# Fitting a nanobody to a RelE/ParE family toxin

This site on a type II toxin-antitoxin system RelE/ParE family toxin from Bacillota poses a mixed chemical problem. Nonpolar side chains lie among positive and negative charges, spread over helices, a strand and loops. A binder must cover the greasy parts without stranding polar groups away from water.

Target sequence: MMDTFSVVFYETLSGDKPAKVFLNELSDKQRAKTIRDLKILELYGNRLREPQSKYLEEGIYELRTKQGSNISSILYFFFVGKCIVLTNGFVKKSMKTPKDAITLAVKYKKDYIERYR

Starting nanobody: QVQLVESGGGSVQAGGSLRLSCAASGNVGDLSLMGWFRQGPGKEREGVASIILRDGRTYYTDSVKGRFTISQDNAKNTIYLQMNSLKPEDTAMYFCAGSLFLNGRRLPPRVYDYWGRGTQVTVSS

Computed backbone of the complex, before any changes:
Amino acid sequence: MMDTFSVVFYETLSGDKPAKVFLNELSDKQRAKTIRDLKILELYGNRLREPQSKYLEEGIYELRTKQGSNISSILYFFFVGKCIVLTNGFVKKSMKTPKDAITLAVKYKKDYIERYR
Amino acid sequence: QVQLVESGGGSVQAGGSLRLSCAASGNVGDLSLMGWFRQGPGKEREGVASIILRDGRTYYTDSVKGRFTISQDNAKNTIYLQMNSLKPEDTAMYFCAGSLFLNGRRLPPRVYDYWGRGTQVTVSS
Repeated sequence: MMDTFSVVFYETLSGDKPAKVFLNELSDKQRAKTIRDLKILELYGNRLREPQSKYLEEGIYELRTKQGSNISSILYFFFVGKCIVLTNGFVKKSMKTPKDAITLAVKYKKDYIERYR
Repeated sequence: QVQLVESGGGSVQAGGSLRLSCAASGNVGDLSLMGWFRQGPGKEREGVASIILRDGRTYYTDSVKGRFTISQDNAKNTIYLQMNSLKPEDTAMYFCAGSLFLNGRRLPPRVYDYWGRGTQVTVSS
């Protein structure tokens, strides 16, 4: 009834939506599977656990979608009002999350919170 | 990617009718939800109606209930807004919008990430 979250794409000051761009650049198969997992994230919110979701640092979580030897990853954080904000995405070959991607997600989170206090 | 193209806008006298269409193309299977928004002169964009594409359930903002009907033709990837009993306050740019997510069904604009360019509806007294 009220358990689902609102999922939104973070938008930079210039109007770019990095996670949306990432999603649109995926192959049709990878995109469809990633969208399926995003809909599961919408339904479960903070109840989603390993292996699909992993907490990283500074309130940043990783949604993981395996496709063969690749992992499509979208980073996100929770905001007030049962809101999930998707910051950026990348493809990786191993379970290790690139530090650059985490640093970027933290930057985007801080920007979002400053704009929408 | 999904592209949305509206059509069917125009000028009509109060009490008249118009039917808007929105054709979706591209990765249309990605969408869970489509809807109509409008923005009048000097006003914020507001939700009008939404439809869940899988099962056809609809939602309407109070000011249009009983006058407007949202519908879909899945074979054409198109939604419609039948607008009856039009009033001057219905004058606005009307936008088609789409969402991957069902929590857009009550028309919060921030959860809609695919937008058409809009079609003008003008209702004269």

All structures and outcomes here are computed, and no experiment supports them. Numbering runs sequentially along each chain, without an antibody scheme. Changed residues always belong to the nanobody, and the residues they touch belong to the target. Each variant is compared with the working design, the best so far.

## Variant 1

In CDR3, Leu100 packs on target Phe9 and Ile35, while Asp113 touches Phe9 and forms a salt bridge with Lys17 and a backbone hydrogen bond with Lys20. What follows from Leu100 to Asn and Asp113 to Gln?

Result: The modelled interface deteriorates sharply, leaving no reliable pose. Losing a nonpolar contact and a charge pair together is the likely cause.

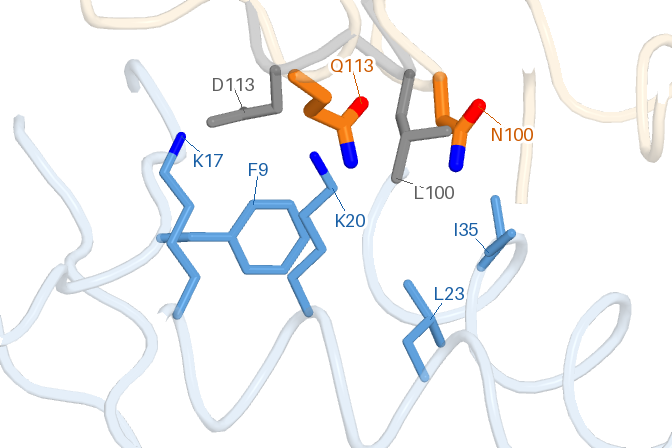
Leu100 to Asn and Asp113 to Gln near Phe9, Lys17, Lys20 and Ile35, with old side chains gray, new ones orange and target residues blue. Each close-up shows one of several predicted models, with close polar atoms joined by dashes; some don't hold up in repeat predictions, and the text doesn't count them.

## Variant 2

In CDR1, Asn27 hydrogen-bonds to target Arg31 and Ser32 to Lys39. CDR3's Phe101 rests against Val7, Leu38, Lys39 and Glu42. How do Asn27 to Arg, Ser32 to Lys and Phe101 to Trp fare?

Result: They are predicted to be severely damaging, and the binder cannot be placed with confidence. The new positive charges may repel Arg31 and Lys39, and tryptophan may be too bulky.

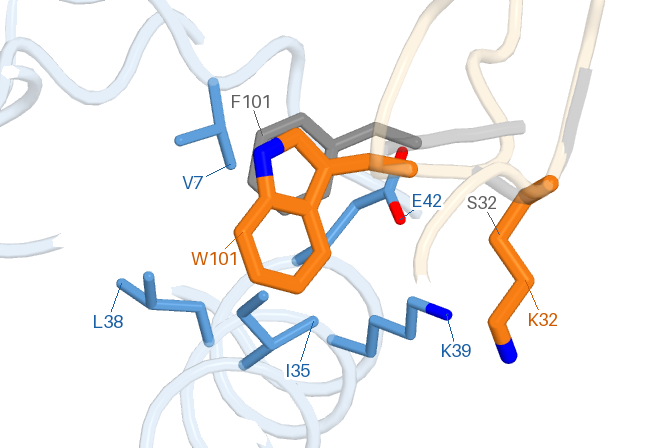
Phe101 to Trp and Ser32 to Lys near Val7, Leu38, Lys39 and Glu42.

## Variant 3

CDR3's Gly104 and Arg105 have no lasting target contacts. What do Gly104 to His and Arg105 to Asp do?

Result: The modelled interface improves, making this the working design. His104 hydrogen-bonds to target Ser6 and the Gly81 backbone and packs on Lys82, while Asp105 grazes Ser6. Binder Asn103 gains a bond to the Val7 backbone. These additions apparently outweigh CDR1's lost bonds to Arg31.

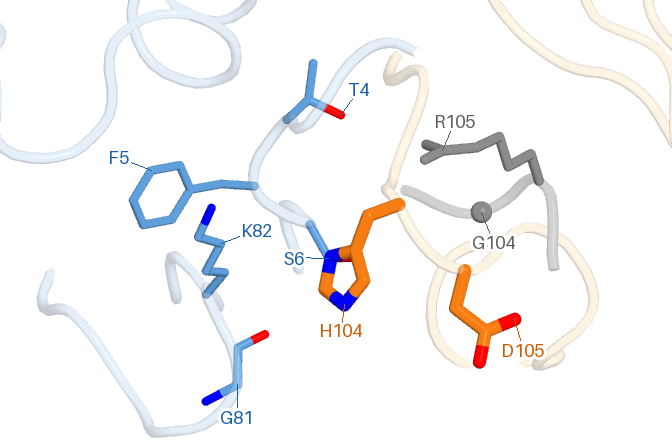
Gly104 to His and Arg105 to Asp near Ser6, Gly81 and Lys82.

## Variant 4

Ser32 now only brushes target Lys39, and CDR3's Leu102 bonds through its backbone to Glu42. What about Ser32 to Asn and Leu102 to Asp?

Result: The pair is predicted to be very damaging. Asn32 packs on Lys39 and Asp102 keeps the backbone bond, but binder Phe101 loses Lys39 and Glu42. An acid beside Glu42 may unsettle the loop.

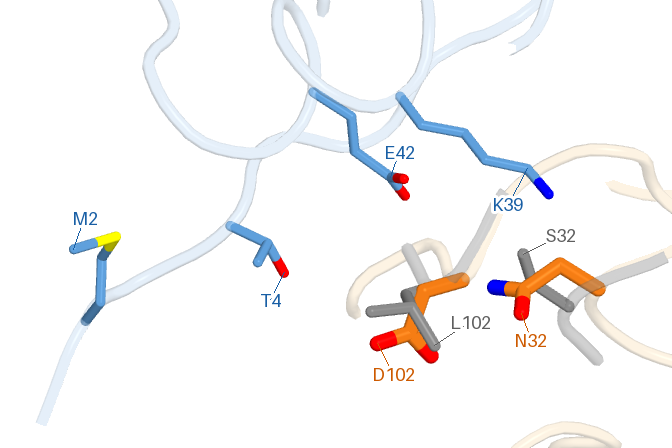
Leu102 to Asp and Ser32 to Asn near Lys39 and Glu42.

## Variant 5

Leu102 bonds to target Glu42, and CDR3's Tyr114 packs on Lys20. How does the interface respond to Leu102 to His and Tyr114 to Trp?

Result: It deteriorates in the model. His102 keeps the backbone bond, but Trp114 only skims Lys20 and Arg31, and binder Asp30 trades Ile35 and Lys39 for Arg31. The larger ring may shift the fit.

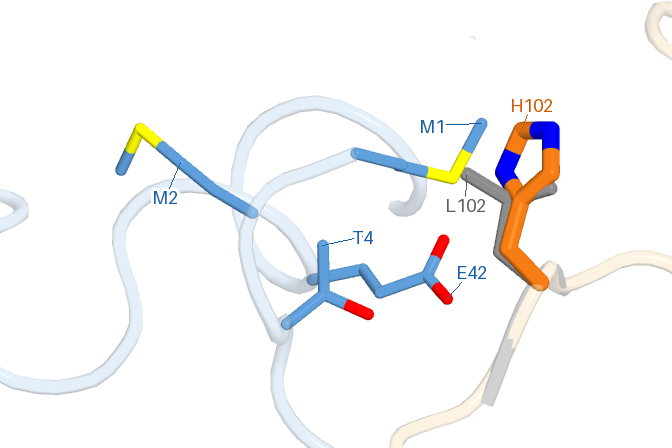
Leu102 to His near Thr4 and Glu42.

## Variant 6

Leu100 and Asp113 touch target Phe9, and Asp113 bonds to Lys20. CDR3's Asn103 packs on Ser6 and bonds to Glu42 and the Val7 backbone. What comes of Leu100 to Thr, Asn103 to Asp and Asp113 to Tyr?

Result: The modelled interface deteriorates badly, with no trustworthy pose. One possible reason is that aspartate lacks asparagine's side-chain hydrogen-bond donor and brings negative charge near Glu42.

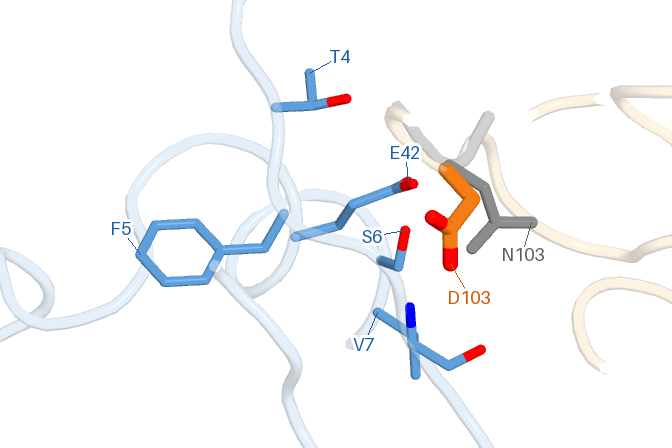
Asn103 to Asp near Ser6, Val7 and Glu42.

## Variant 7

Ser32 brushes target Lys39, Asn103 links Val7 and Glu42, and Asp113 meets Phe9 and Lys20. What happens with Ser32 to Leu, Asn103 to Asp and Asp113 to Ala?

Result: Heavy damage is predicted, and no dependable pose emerges. Removing two hydrogen-bonding side chains from CDR3 could explain it, though neither change is tested alone.

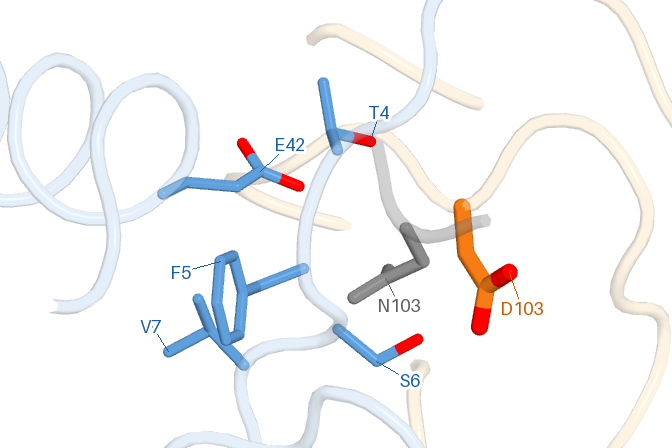
Asn103 to Asp near Phe5, Ser6, Val7 and Glu42.

## Variant 8

CDR1's Asp30 packs on target Ile35 and bonds through its backbone to Lys39. Leu102 bonds to Glu42, and CDR3's Arg106 grazes Thr4. How do Asp30 to Lys, Leu102 to Ile and Arg106 to Lys compare?

Result: The modelled interface deteriorates. Both backbone bonds survive, but Lys30 leaves Ile35, Lys106 makes no lasting contact, and packing on Phe9 and Lys20 thins. Lysine may be unwelcome beside Lys39.

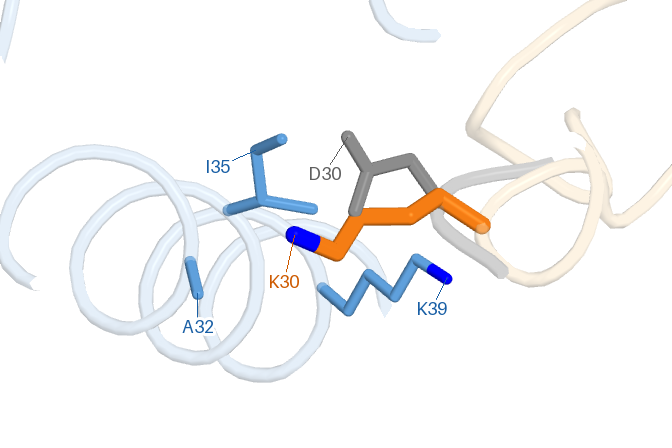
Asp30 to Lys near Ala32, Ile35 and Lys39.

## Variant 9

Ser32 brushes target Lys39, Phe101 lies against Val7, Phe9, Leu38, Lys39 and Glu42, and Asn103 bonds to Val7. What is the effect of Ser32 to Asp, Phe101 to Tyr and Asn103 to Asp?

Result: The set is predicted to be highly damaging, leaving the pose uncertain. Tyrosine may push a hydroxyl into nonpolar surroundings, although Asp103 is equally suspect.

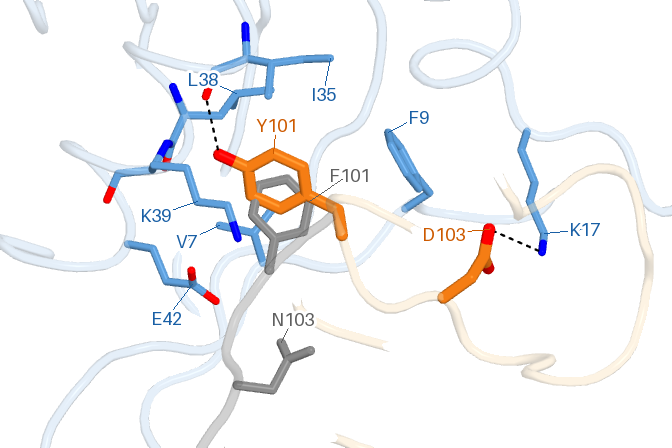
Phe101 to Tyr and Asn103 to Asp near Val7, Phe9, Leu38 and Glu42.

## Variant 10

CDR1's Gly29 grazes target Lys39, and Asn103 contacts Ser6, Val7 and Glu42. Where do Gly29 to Asn and Asn103 to Thr lead?

Result: The modelled interface deteriorates greatly. Asn29 finds no steady partner. Thr103 retains Ser6 and Glu42 but misses the Val7 backbone, perhaps because its hydroxyl cannot reach.

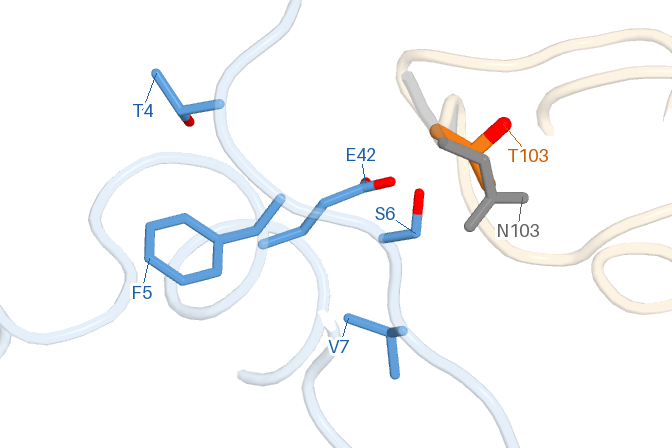
Asn103 to Thr near Ser6, Val7 and Glu42.

## Variant 11

In CDR1, Asn27 now just brushes target Arg31 and Val28 has no steady contact. Leu102 bonds to Glu42. What follows from Asn27 to Glu, Val28 to Thr and Leu102 to Ile?

Result: The trio is predicted to be advantageous and becomes the working design. Glu27 forms a salt bridge with Arg31, which plausibly outweighs its closeness to target Asp28. Thr28 stays free, Ile102 keeps the backbone bond, and binder Leu100 regains Ile35.

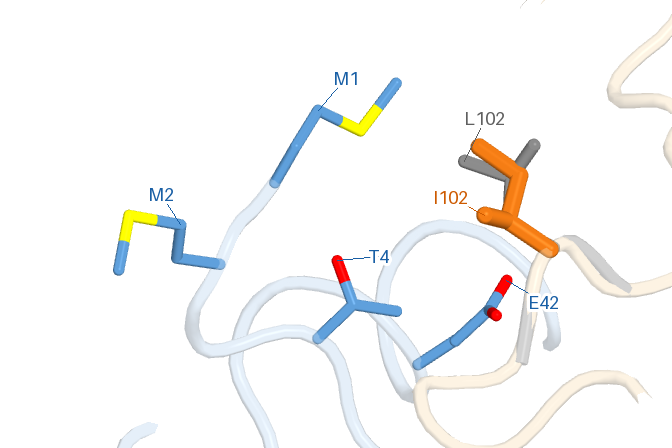
Leu102 to Ile near Thr4 and Glu42.

## Variant 12

His104 packs on target Phe5, Ser6 and Lys82 and bonds to Ser6 and Gly81, while Tyr114 scarcely reaches Lys20. What do His104 to Asn and Tyr114 to Asn bring?

Result: The modelled interface improves, and both changes enter the working design. Asn104 bonds to Ser6 and the backbones of Thr4, Gly81 and Lys82, probably because its compact amide both donates and accepts. Asn114 has no steady contact, but binder Asp113 gains a salt bridge with Lys20.

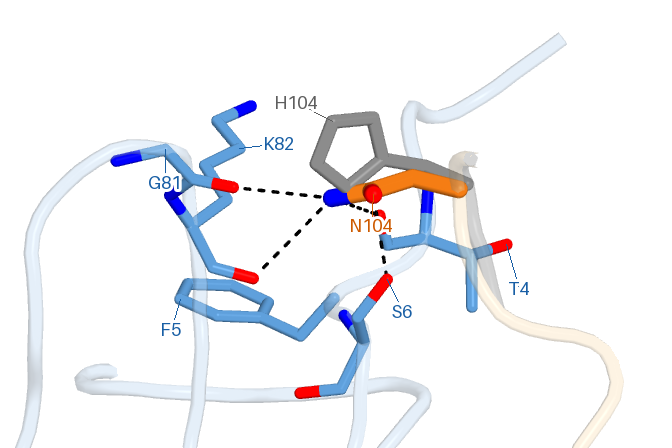
His104 to Asn near Thr4, Ser6, Gly81 and Lys82.

## Variant 13

Ile102 bonds to target Glu42, and Asp113 packs on Phe9 and pairs with Lys20. How do Ile102 to Glu and Asp113 to Asn fare?

Result: They are predicted to be damaging. Asn113 keeps Phe9 but replaces the salt bridge with a backbone bond. Glu102 retains its backbone bond, though its charge may repel Glu42.

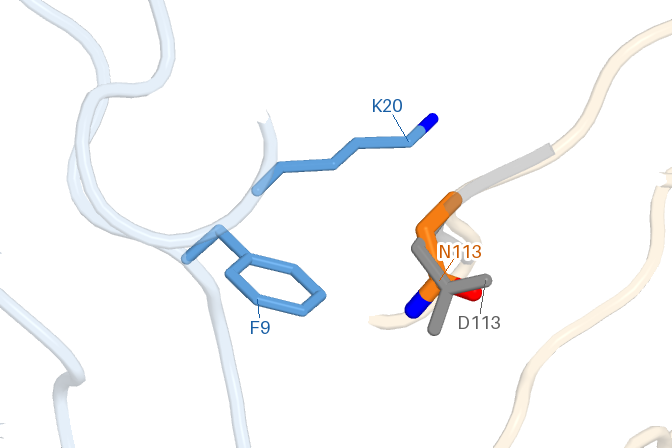
Asp113 to Asn near Phe9 and Lys20.

## Variant 14

Asn103 bonds to target Val7 and Glu42, and Asn104 to Thr4, Ser6, Gly81 and Lys82. What happens with Asn103 to Ser and Asn104 to Ser?

Result: The modelled interface deteriorates. The bonds to Thr4, Ser6 and Glu42 remain, while those to Val7, Gly81 and Lys82 disappear. Serine seems too short to span these partners.

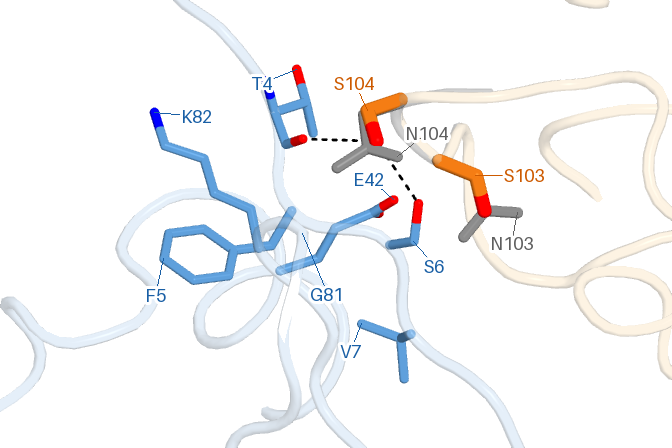
Asn103 to Ser and Asn104 to Ser near Ser6, Val7, Gly81 and Lys82.

## Variant 15

Asp30 meets target Ile35 and Lys39, and Asn104 bonds to Ser6 and three backbone sites. What about Asp30 to Met and Asn104 to Trp?

Result: The prediction is that they are damaging. Met30 adds packing on target Ala32. Trp104 packs on Thr4, Phe5 and Ser6 but loses the bonds to Thr4 and Lys82, suggesting that bulk cannot replace them.

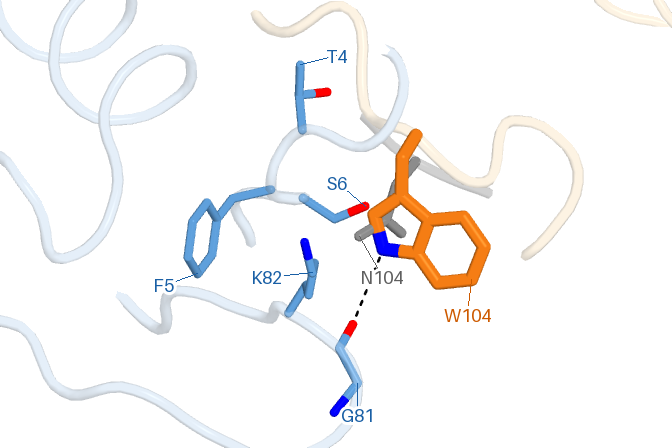
Asn104 to Trp near Thr4, Phe5, Ser6 and Gly81.

## Variant 16

Asn103 links target Val7 with Glu42, and Asn104 links Thr4 and Ser6 with Gly81 and Lys82. What results from Asn103 to Met and Asn104 to Gln?

Result: The modelled interface deteriorates steeply. Met103 merely packs on Ser6, and Gln104 bonds only to Thr4 and Ser6. Methionine lacks an amide, and glutamine's extra carbon probably misplaces its own.

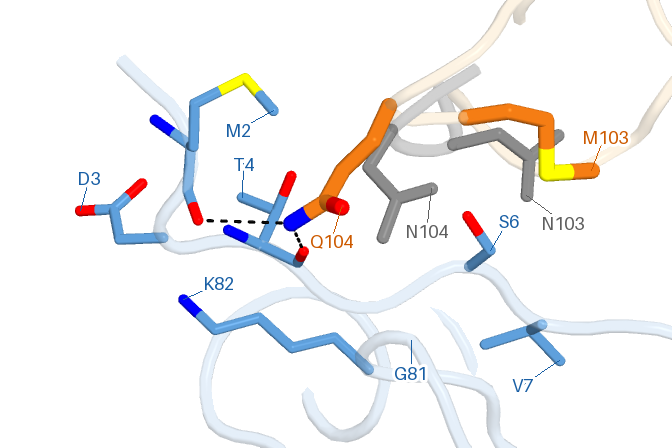
Asn103 to Met and Asn104 to Gln near Thr4, Ser6, Val7 and Gly81.

## Variant 17

Asn103 contacts target Ser6, Val7 and Glu42, and Asp113 contacts Phe9 and Lys20. How do Asn103 to Trp and Asp113 to Tyr perform?

Result: Severe damage is predicted, with no credible pose. The rings may crowd the site while removing a hydrogen bond and a salt bridge.

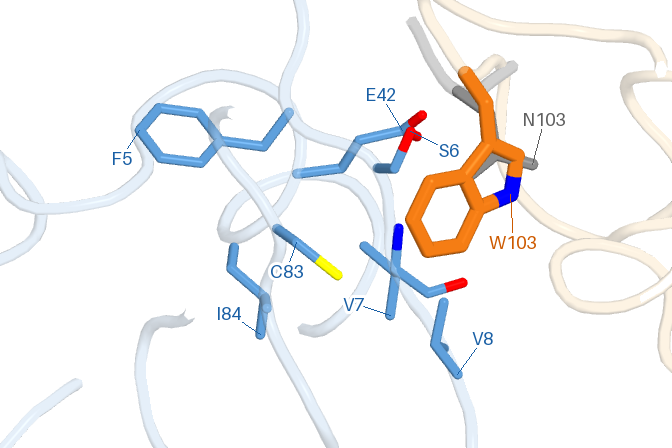
Asn103 to Trp near Ser6, Val7 and Glu42.

## Variant 18

Glu27 pairs with target Arg31, and Asn104 bonds to Thr4, Ser6, Gly81 and Lys82. What do Glu27 to Asn and Asn104 to Gly do?

Result: The modelled interface deteriorates markedly. Asn27 only grazes Arg31, Gly104 keeps just a backbone bond to Ser6, and binder Asp113 loses its salt bridge. Anchoring probably weakens in both loops.

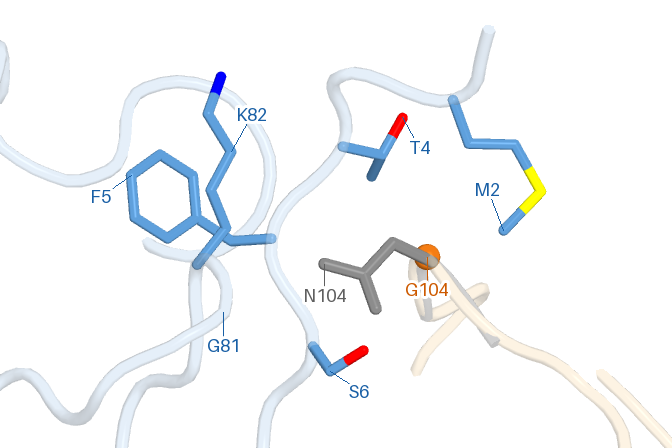
Asn104 to Gly near Thr4, Ser6, Gly81 and Lys82.

## What this target wants

Variant 12 is the best overall, with a confidently modelled interface predicted to be far better than the starting one. It carries Glu27, Thr28, Ile102, Asn104, Asp105 and Asn114.

Final nanobody: QVQLVESGGGSVQAGGSLRLSCAASGETGDLSLMGWFRQGPGKEREGVASIILRDGRTYYTDSVKGRFTISQDNAKNTIYLQMNSLKPEDTAMYFCAGSLFINNDRLPPRVYDNWGRGTQVTVSS

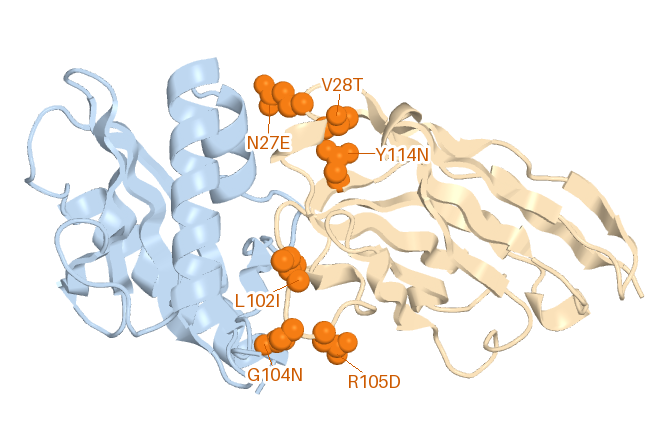
The final complex, with the target pale blue, the binder pale orange and side chains that differ from the start as orange spheres.

Because the changes came in groups, each position's role is inferred. The predictions favor a nonpolar centre, with binder Leu100 on target Ile35 and Phe101 against Val7, Phe9 and Leu38. Beside it, they favor asparagine at binder positions 103 and 104, where short amides reach the target backbone at Val7, Thr4, Gly81 and Lys82. Position 102 bonds to Glu42 through its backbone and does best with leucine or isoleucine. Acids at binder positions 27 and 113 suit target Arg31 and Lys20.

The predictions argue against positive charges in CDR1, acids at 102 or 103, polar residues at 100, larger rings at 101, and replacing Asn103, Asn104 or Asp113.